The surface this nanobody covers on arsenate reductase takes in the side of a helix, the neighbouring strands and the loops around them. It is a mixed patch, with aspartates and glutamates scattered among leucines and isoleucines.

Target sequence: MLTILHNPRCSTSRKALEAIEAAGVEVGVVRYLDTPLGEQAVLDLLDILEDAPGDLVRHDATFTDLGLTDADVDTPEKIADVLAEHPRLMQRPVVIAEDVAIIGRPVDRVAPFVEEHARPAE

Starting nanobody: QLQLVESGGGLVQPGGSLRLSCEASGSDSGLSYMAWYRQAPGKQRELVAWIIDPVIINYADSVKGRFTISRDNAKNTVYLQMNSLRPEDTAIYYCAAIEYGTHRGPKHWGKGTPVTVSS

Predicted starting complex, target first:
Amino acid sequence: MLTILHNPRCSTSRKALEAIEAAGVEVGVVRYLDTPLGEQAVLDLLDILEDAPGDLVRHDATFTDLGLTDADVDTPEKIADVLAEHPRLMQRPVVIAEDVAIIGRPVDRVAPFVEEHARPAE
Amino acid sequence: QLQLVESGGGLVQPGGSLRLSCEASGSDSGLSYMAWYRQAPGKQRELVAWIIDPVIINYADSVKGRFTISRDNAKNTVYLQMNSLRPEDTAIYYCAAIEYGTHRGPKHWGKGTPVTVSS
């Protein structure tokens, strides 16, 4: 059983979901822009993420427009604060298994992660 | 020193309900990941449910619709409400958790609470 933090308007996120479904694995879909992670949920996610904590923050035009710098996202606590306030800055997709998570970028990371961590029936 | 103590197990008839609790103590930072596992006699330990509160909750297929995991962060406690119990749910139920702020730190286990479902 897996969870994907999904943005349906993001092609990488859609491809990741397709890869999980093609593997025949049940997946819970969280549309994190509709149901945002709060500060504590981001901190909890960062504790199980294989990727570096800073990778969870998108450095896009929104990041720049908010006047943010690397110093604003250089600790898990600062990252959680920023992402709770600005959910669109969260990198996507995020694929979560039992006690481990990855960012599905590049998307070809997803199939191996699913094979390693998805629990088949029994 | 983190300690997890399960309670609420026991003997119940098929179709009955039980509520398991797992209280954590000895962690100043709290818990980031909490889960329930179970182990039937002669079987490997298997995941039942896990929670990254309040947004991310997952269940094993065999318990979906019957079991509900929840957590009370103020009490450092995770719960498993088990409804419509079946003989196949007979197992020792274990709580597991990761200490907050350890970034993929080690998983800690409780001692388990036995659940028996039989007529």
């Amino acid at each position: 059983m897996l969870t994907i933090l999904h943005n349906p308007r993001c092609s990488t996120s859609r491809k990741a979901l397709e890869a999980i479904e093609a593997a025949g694995v049940e997946v819970g879909v969280v549309r994190y822009l509709d149901t945002p992670l709060g500060e504590q949920a981001v901190l909890d996610l960062l504790d199980i993420l294989e990727d570096a904590p800073g990778d969870l923050v998108r450095h896009d035009a929104t990041f720049t427009d908010l006047g943010l710098t690397d110093a604003d996202v250089d600790t898990p606590e600062k990252i959680a604060d920023v992402l709770a306030e600005h959910p669109r800055l969260m990198q996507r997709p995020v694929v979560i298994a039992e006690d481990v998570a990855i960012i599905g970028r590049p998307v070809d990371r997803v199939a191996p992660f699913v094979e390693e961590h998805a629990r088949p029936a029994e | 020193q983190l300690q997890l103590v399960e309670s609420g197990g026991g003997l119940v008839q098929p179709g009955g309900s039980l509520r398991l609790s797992c209280e954590a103590s000895g962690s100043d930072s709290g818990l980031s990941y909490m889960a329930w596992y179970r182990q039937a006699p002669g079987k490997q330990r298997e995941l039942v449910a896990w929670i990254i509160d309040p947004v991310i909750i997952n269940y094993a297929d065999s318990v979906k619709g019957r079991f509900t995991i929840s957590r009370d962060n103020a009490k450092n406690t995770v719960y498993l409400q088990m409804n419509s119990l079946r003989p196949e749910d007979t197992a020792i139920y274990y709580c597991a958790a990761i200490e907050y702020g350890t970034h993929r730190g080690p998983k800690h286990w409780g001692k388990g609470t036995p659940v028996t479902v039989s007529s």

Every structure and binding effect described here is predicted by computer, not measured. Residues are numbered sequentially along each chain, not by an antibody scheme. Each variant is made from the best design so far, called the parent, and compared with it.

## Variant 1: Tyr100Arg

Tyr100Arg, in the nanobody's CDR3 loop, comes out far ahead in the prediction. The starting design has no reliable placement on the target, whereas this variant docks with Arg100 lying against target Gln40 and forming a salt bridge to target Asp44. A long, positive side chain seems well suited to this acidic helix. The variant becomes the parent.

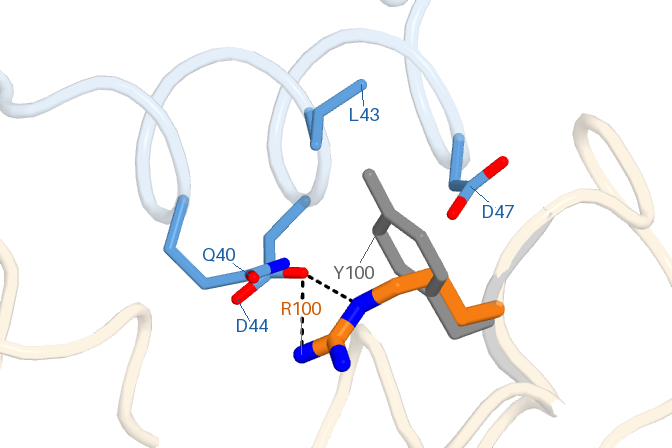
Tyr100Arg beside target Gln40, Leu43, Asp44 and Asp47, with the old side chain in gray, the new one in orange and target residues in blue. The close-ups each come from a single predicted structure, whose polar contacts are dashed; the text goes by what most predictions agree on, which may be fewer bonds.

## Variant 2: Ser32Ala

In CDR1, Ser32Ala is predicted to diminish binding. Serine and alanine both rest against target Asp44 and Asp47, so the contacts offer no clear explanation. A hydroxyl may simply be a better neighbour for two carboxylates in this parent.

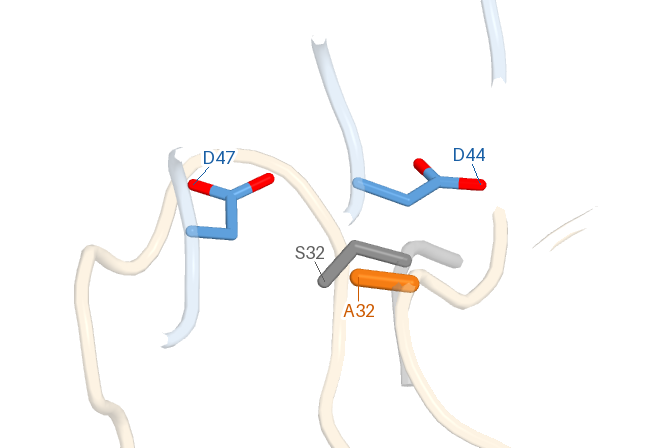
Ser32Ala next to target Asp44 and Asp47.

## Variant 3: Asp53Val

The CDR2 swap Asp53Val falls far behind in the prediction. Aspartate only grazes target Ala41, while valine sits firmly against it. Elsewhere, binder Trp50 picks up target Ala97, and binder Thr102 gains a backbone hydrogen bond to target Asp47.

However, binder Leu47, Trp50 and Val55 lose their contacts with target Met1, Thr3 and Thr35, respectively. The closer local fit appears to come at the expense of packing across the wider interface.

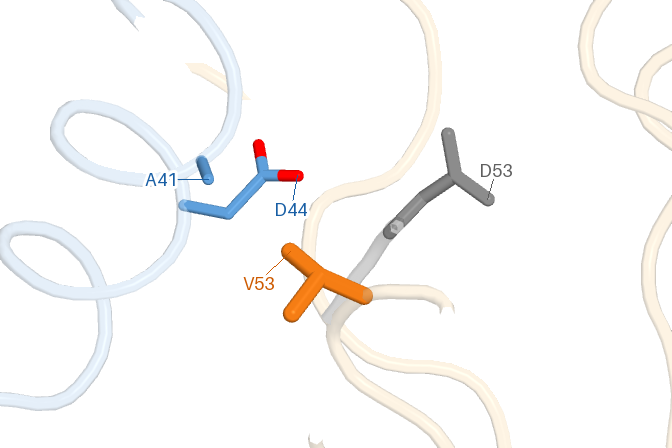
Asp53Val with target Ala41 and Asp44.

## Variant 4: Ser32Asp

Ser32Asp is predicted to diminish binding sharply. The parent's serine sits against target Asp44 and Asp47, and with aspartate in its place the nanobody has no convincing binding position. Repulsion is the likely cause, since the swap brings another negative charge up to that pair.

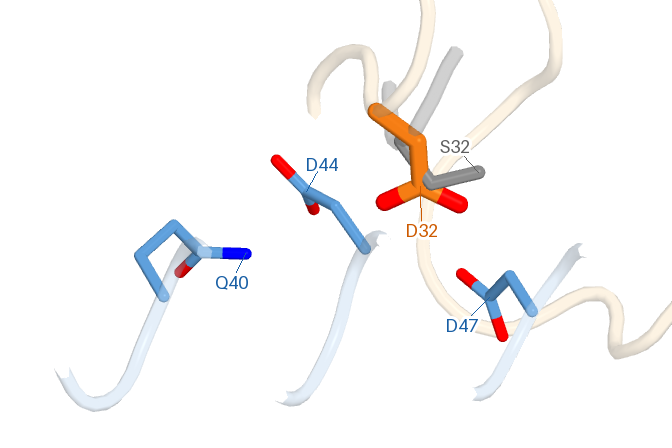
Ser32Asp and target Gln40, Asp44 and Asp47.

## Variant 5: Lys107Asn

With Lys107Asn in CDR3, the design comes out far behind in the prediction. Lysine forms salt bridges to Glu98 and Asp99 in a target loop. Asparagine is shorter and neutral, and the variant no longer docks reliably, which suggests that this charge pairing is an anchor.

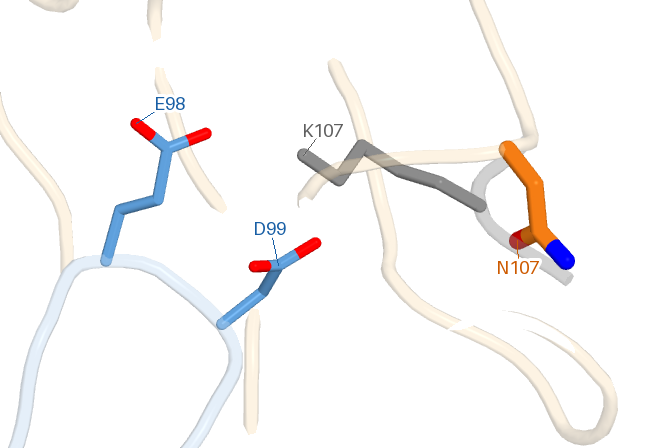
Lys107Asn laid onto the parent's pose, near target Glu98 and Asp99.

## Variant 6: Arg104Tyr

Arg104Tyr, also in CDR3, trails the parent in the prediction. Both residues make a backbone-to-backbone hydrogen bond with target Asp47 and lie against target Ile48 and Glu50, and tyrosine also reaches target Val100. But the swap removes a positive charge from acidic surroundings, and binder Asp53 ends up close to the like-charged target Asp44. These electrostatic costs may outweigh the extra packing.

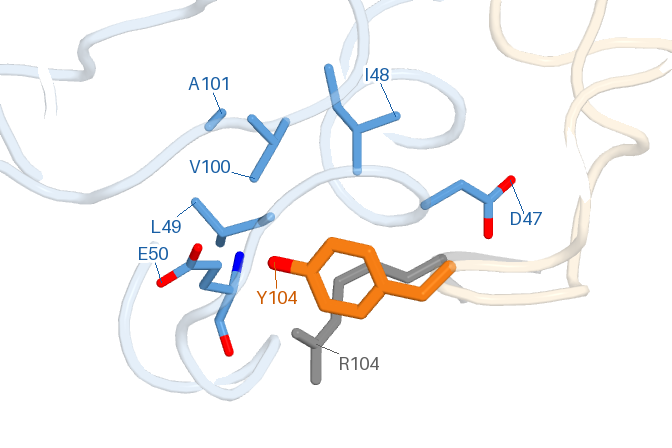
Arg104Tyr among target Asp47, Ile48, Glu50 and Val100.

## Variant 7: Arg100Thr

Arg100Thr is predicted to diminish binding. The salt bridge to target Asp44 disappears, and the short threonine only brushes target Gln40, Leu43 and Asp47. Binder Tyr33 and Thr102 gain contacts with the helix, but binder Trp50 loses target Thr3, and binder Ile56 loses target Leu37 and Ile96. Arginine may therefore help to keep CDR2 seated as well as supplying a charge.

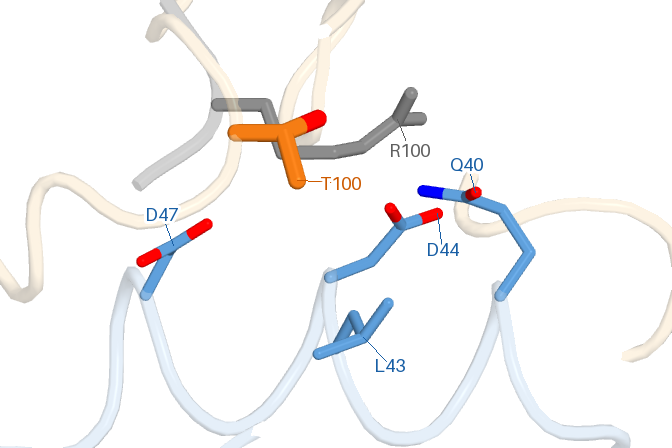
Arg100Thr facing target Gln40, Leu43, Asp44 and Asp47.

## Variant 8: Arg100Asn

Arg100Asn comes out behind in the prediction too. Asparagine makes only glancing contact with target Gln40, Asp44 and Asp47. Binder Thr102 gains a backbone hydrogen bond to target Asp47, but binder Ile56 again loses its packing, and binder Asn58 gives up a hydrogen bond to the backbone of target Leu2. Polarity alone seems a poor substitute for arginine's reach and charge.

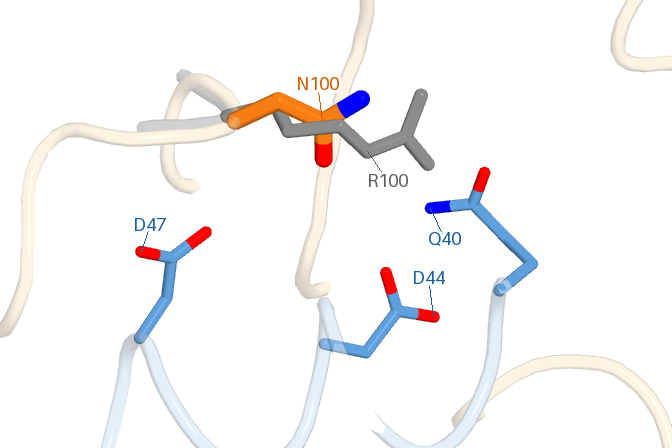
Arg100Asn alongside target Gln40, Asp44 and Asp47.

## Variant 9: Tyr33Trp

The CDR1 swap Tyr33Trp is predicted to boost binding. Tyrosine lies against target Glu98 and Asp99. Tryptophan keeps both contacts, extends to target Ile48 and adds a hydrogen bond to the backbone of target Glu98. Its larger ring system, which carries an NH donor, probably helps by spanning the space between helix and loop. The new parent carries Trp33 and Arg100.

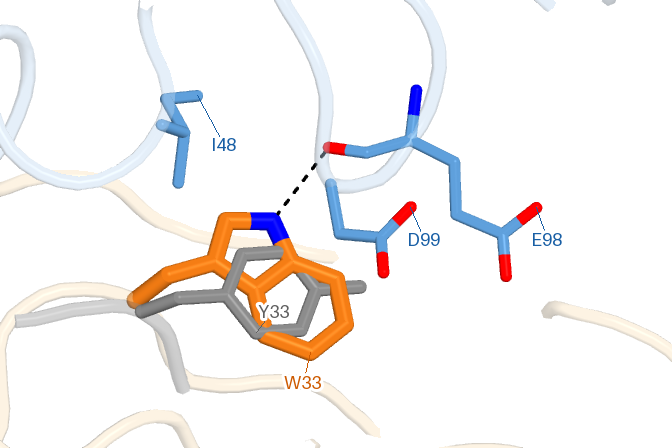
Tyr33Trp with target Ile48, Glu98 and Asp99.

## Variant 10: Val55Ile + Ile98Phe

Val55Ile + Ile98Phe, in CDR2 and CDR3, lands far behind in the prediction. In the parent, Val55 rests on target Thr35 and Leu37, while Ile98 just reaches target Ile48 and Asp99. With both enlarged, the nanobody has no dependable placement. Crowding is plausible, though this variant cannot show which swap is responsible.

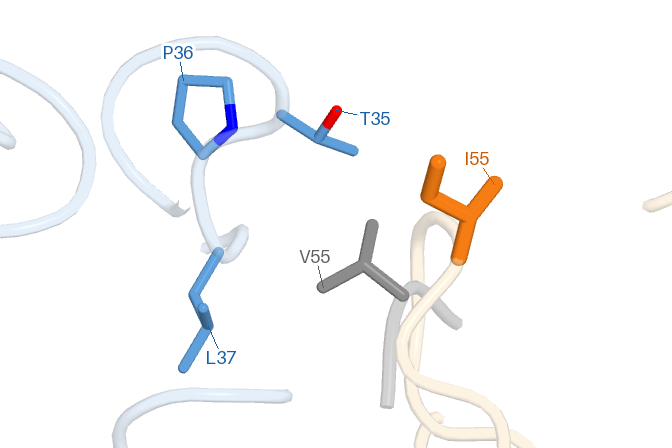
The Val55Ile swap beside target Thr35, Pro36 and Leu37.

## Variant 11: Gly101Glu

Gly101Glu, in CDR3, is predicted to diminish binding. Its own backbone hydrogen bond to target Asp47 survives, but binder Ser32 and His103 lose their hydrogen bonds to that residue. Binder Trp33 also parts from target Ile48, although binder Ile98 settles against target Asp99. Putting an acid beside target Asp47, in place of a flexible glycine, probably disturbs the surrounding network.

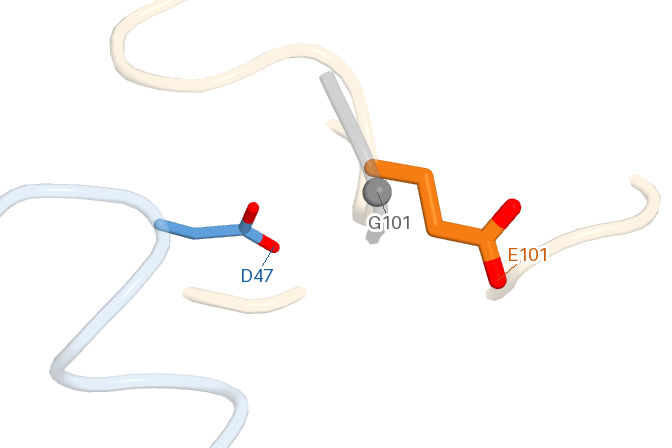
Gly101Glu next to target Asp47.

## Variant 12: Ser32Ala + Pro54Glu

Ser32Ala + Pro54Glu, in CDR1 and CDR2, comes out ahead in the prediction. Alanine stays against target Asp44 and Asp47, without the hydrogen bond that serine makes to the latter in this parent. Proline grazes target Ala41, and glutamate finds no lasting partner. Nearby, binder Ile52 gains target Ile96 and binder Asp53 gains target Gln40, while binder Ile56 loses target Leu5.

Since Ser32Ala alone falls behind, one reading is that removing the rigid proline lets CDR2 settle better. That earlier parent lacks Trp33, however, and Pro54Glu is not tested alone, so the credit stays with the pair. Both swaps pass into the new parent.

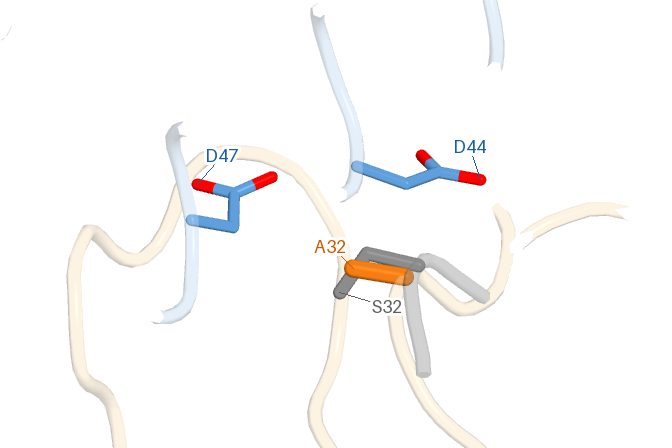
The Ser32Ala swap with target Asp44 and Asp47.

## Variant 13: Ile98Gly + Arg100Tyr

The CDR3 pair Ile98Gly + Arg100Tyr is predicted to diminish binding greatly. It removes isoleucine's light touch on target Ile48 and Asp99 along with arginine's salt bridge to target Asp44, and no trustworthy docking remains. This fits the earlier results at binder position 100, although glycine may also loosen the loop.

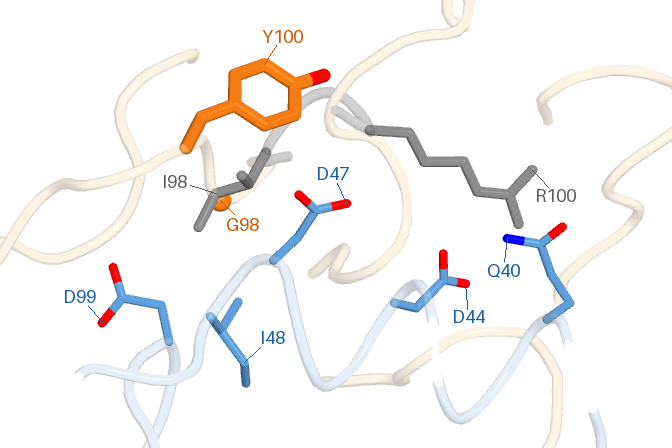
Ile98Gly + Arg100Tyr laid onto the parent's pose, with target Gln40, Asp44, Asp47, Ile48 and Asp99.

## Variant 14: Leu31Asp

Leu31Asp, in CDR1, finishes far behind in the prediction. Leucine makes only marginal contact with target Asp44, yet the aspartate variant cannot be placed with any certainty. Repulsion from the acidic helix is a likely reason, and leucine may also support the shape of its own loop.

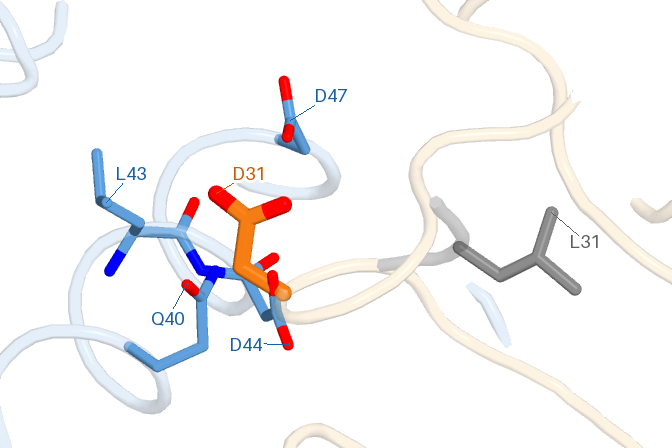
Leu31Asp laid onto the parent's pose, near target Gln40, Leu43, Asp44 and Asp47.

## Variant 15: Ile52Leu

In CDR2, Ile52Leu comes out about level in the prediction. Both side chains lie against target Asp44, and leucine trades target Ile96 for target Leu45 and Ile48. The two sets of hydrophobic contacts appear roughly equivalent. The parent keeps Ile52.

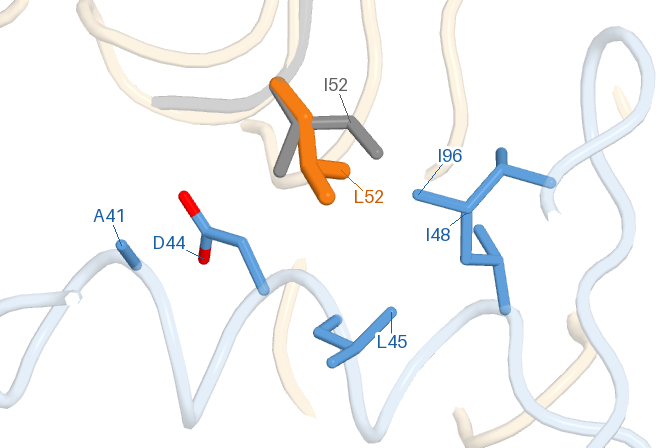
Ile52Leu among target Ala41, Asp44, Leu45, Ile48 and Ile96.

## Variant 16: Ile98Phe

On its own, Ile98Phe is predicted to diminish binding by a wide margin. Phenylalanine presses against target Ile48 and Asp99, which isoleucine only skims. Other contacts appear too: binder Ile52 meets target Ala41, binder Arg71 forms a salt bridge with target Asp44, and binder His103 hydrogen-bonds to the backbone of target Leu49.

These gains do not explain the result, though the bulky ring might strain CDR3. The outcome does suggest that Ile98Phe could account for the drop in variant 10.

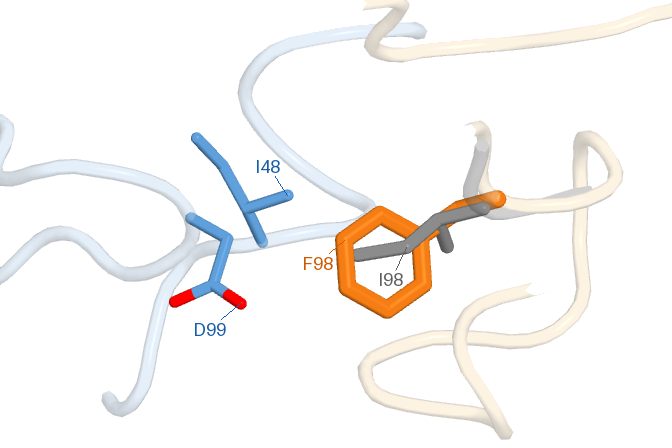
Ile98Phe beside target Ile48 and Asp99.

## Variant 17: Arg100Leu

Arg100Leu puts the design far behind in the prediction. Where arginine holds target Gln40 and Asp44, leucine makes no consistent contact, and the nanobody shifts on the target. Binder Trp33, Ile52 and Ile56 lose target Asp99, Ile96 and Leu37, respectively. The salt bridge appears to help set the position of the whole binder.

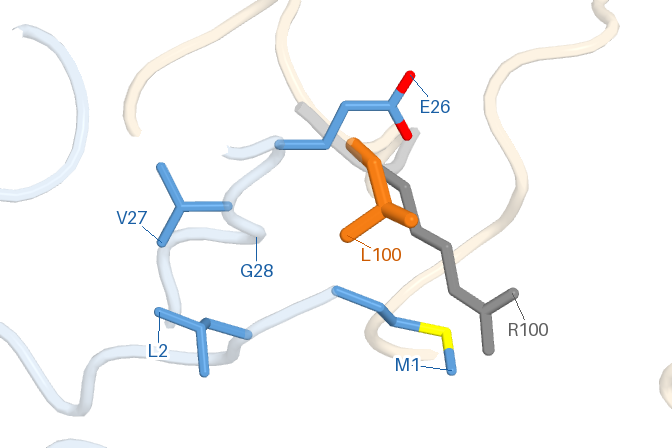
Arg100Leu with the parent laid onto the variant's pose, showing target Met1, Leu2, Glu26, Val27 and Gly28.

## Variant 18: Arg100Tyr + Thr102Ser

Arg100Tyr + Thr102Ser, both in CDR3, is predicted to diminish binding steeply. Tyrosine leans on target Leu43 and Asp47, giving up arginine's contact with target Gln40 and its salt bridge to target Asp44. Serine, like threonine, scarcely reaches target Asp47. The lost arginine is the likelier cause, although the two swaps are not separated here.

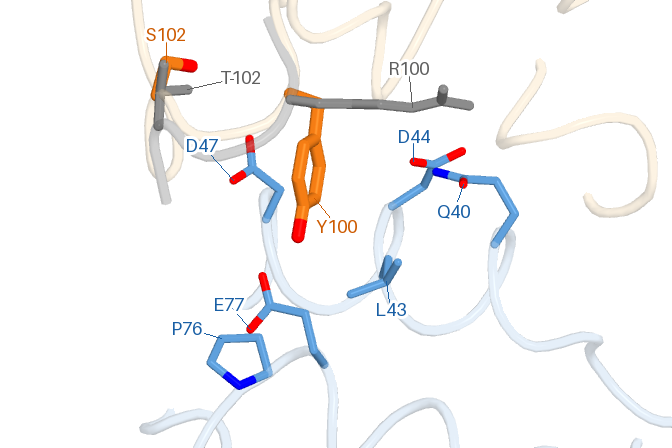
Arg100Tyr + Thr102Ser with target Gln40, Leu43, Asp44, Asp47, Pro76 and Glu77.

## What this target wants

The best design is variant 12, which carries Ser32Ala + Tyr33Trp + Pro54Glu + Tyr100Arg. It comes out far ahead of the start in the prediction, with a confidently modelled interface.

Final nanobody: QLQLVESGGGLVQPGGSLRLSCEASGSDSGLAWMAWYRQAPGKQRELVAWIIDEVIINYADSVKGRFTISRDNAKNTVYLQMNSLRPEDTAIYYCAAIERGTHRGPKHWGKGTPVTVSS

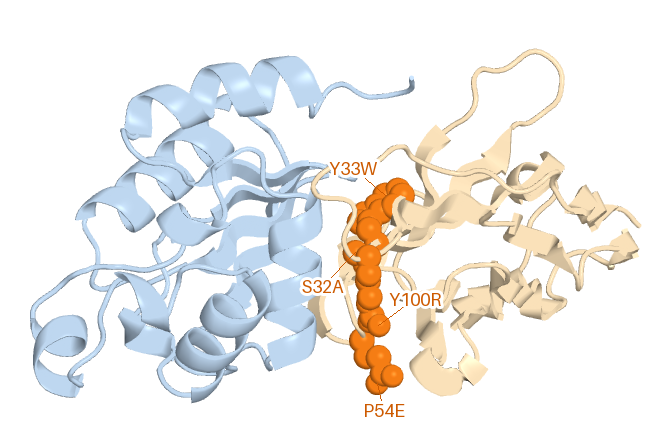
The final complex, with the target in pale blue, the nanobody in pale orange and side chains that differ from the start as orange spheres.

Above all, the predictions favor long, positive side chains in CDR3. Binder Arg100 pairs with target Asp44, binder Lys107 pairs with target Glu98 and Asp99, and binder Arg104 lies along target Ile48, Leu49 and Glu50. Every variant that removes one of these charges falls behind. The same loop holds target Asp47 through the backbones of binder Gly101, His103 and Arg104.

Around those anchors, the predictions favor tryptophan over tyrosine at binder position 33, where it links the target's helix and acidic loop, and accept either isoleucine or leucine at binder position 52. Binder position 32 suits a small, uncharged residue, with alanine coming out ahead only alongside Pro54Glu. The modelled interface extends through binder Leu47, Trp50 and Asn58 at the target's N-terminus and binder Ile56 on target Leu37. Binder Tyr37 hydrogen-bonds to target Glu98, and binder Lys64 pairs with target Glu26. None of these outer positions is tested by a swap.

The predictions disfavor new acids at binder positions 31, 32 and 101, all close to the helix's aspartates, as well as phenylalanine at binder position 98 and valine at 53. Those last two swaps both make closer contact with the target and still fall far behind, so a tighter local fit is no guarantee of better predicted binding.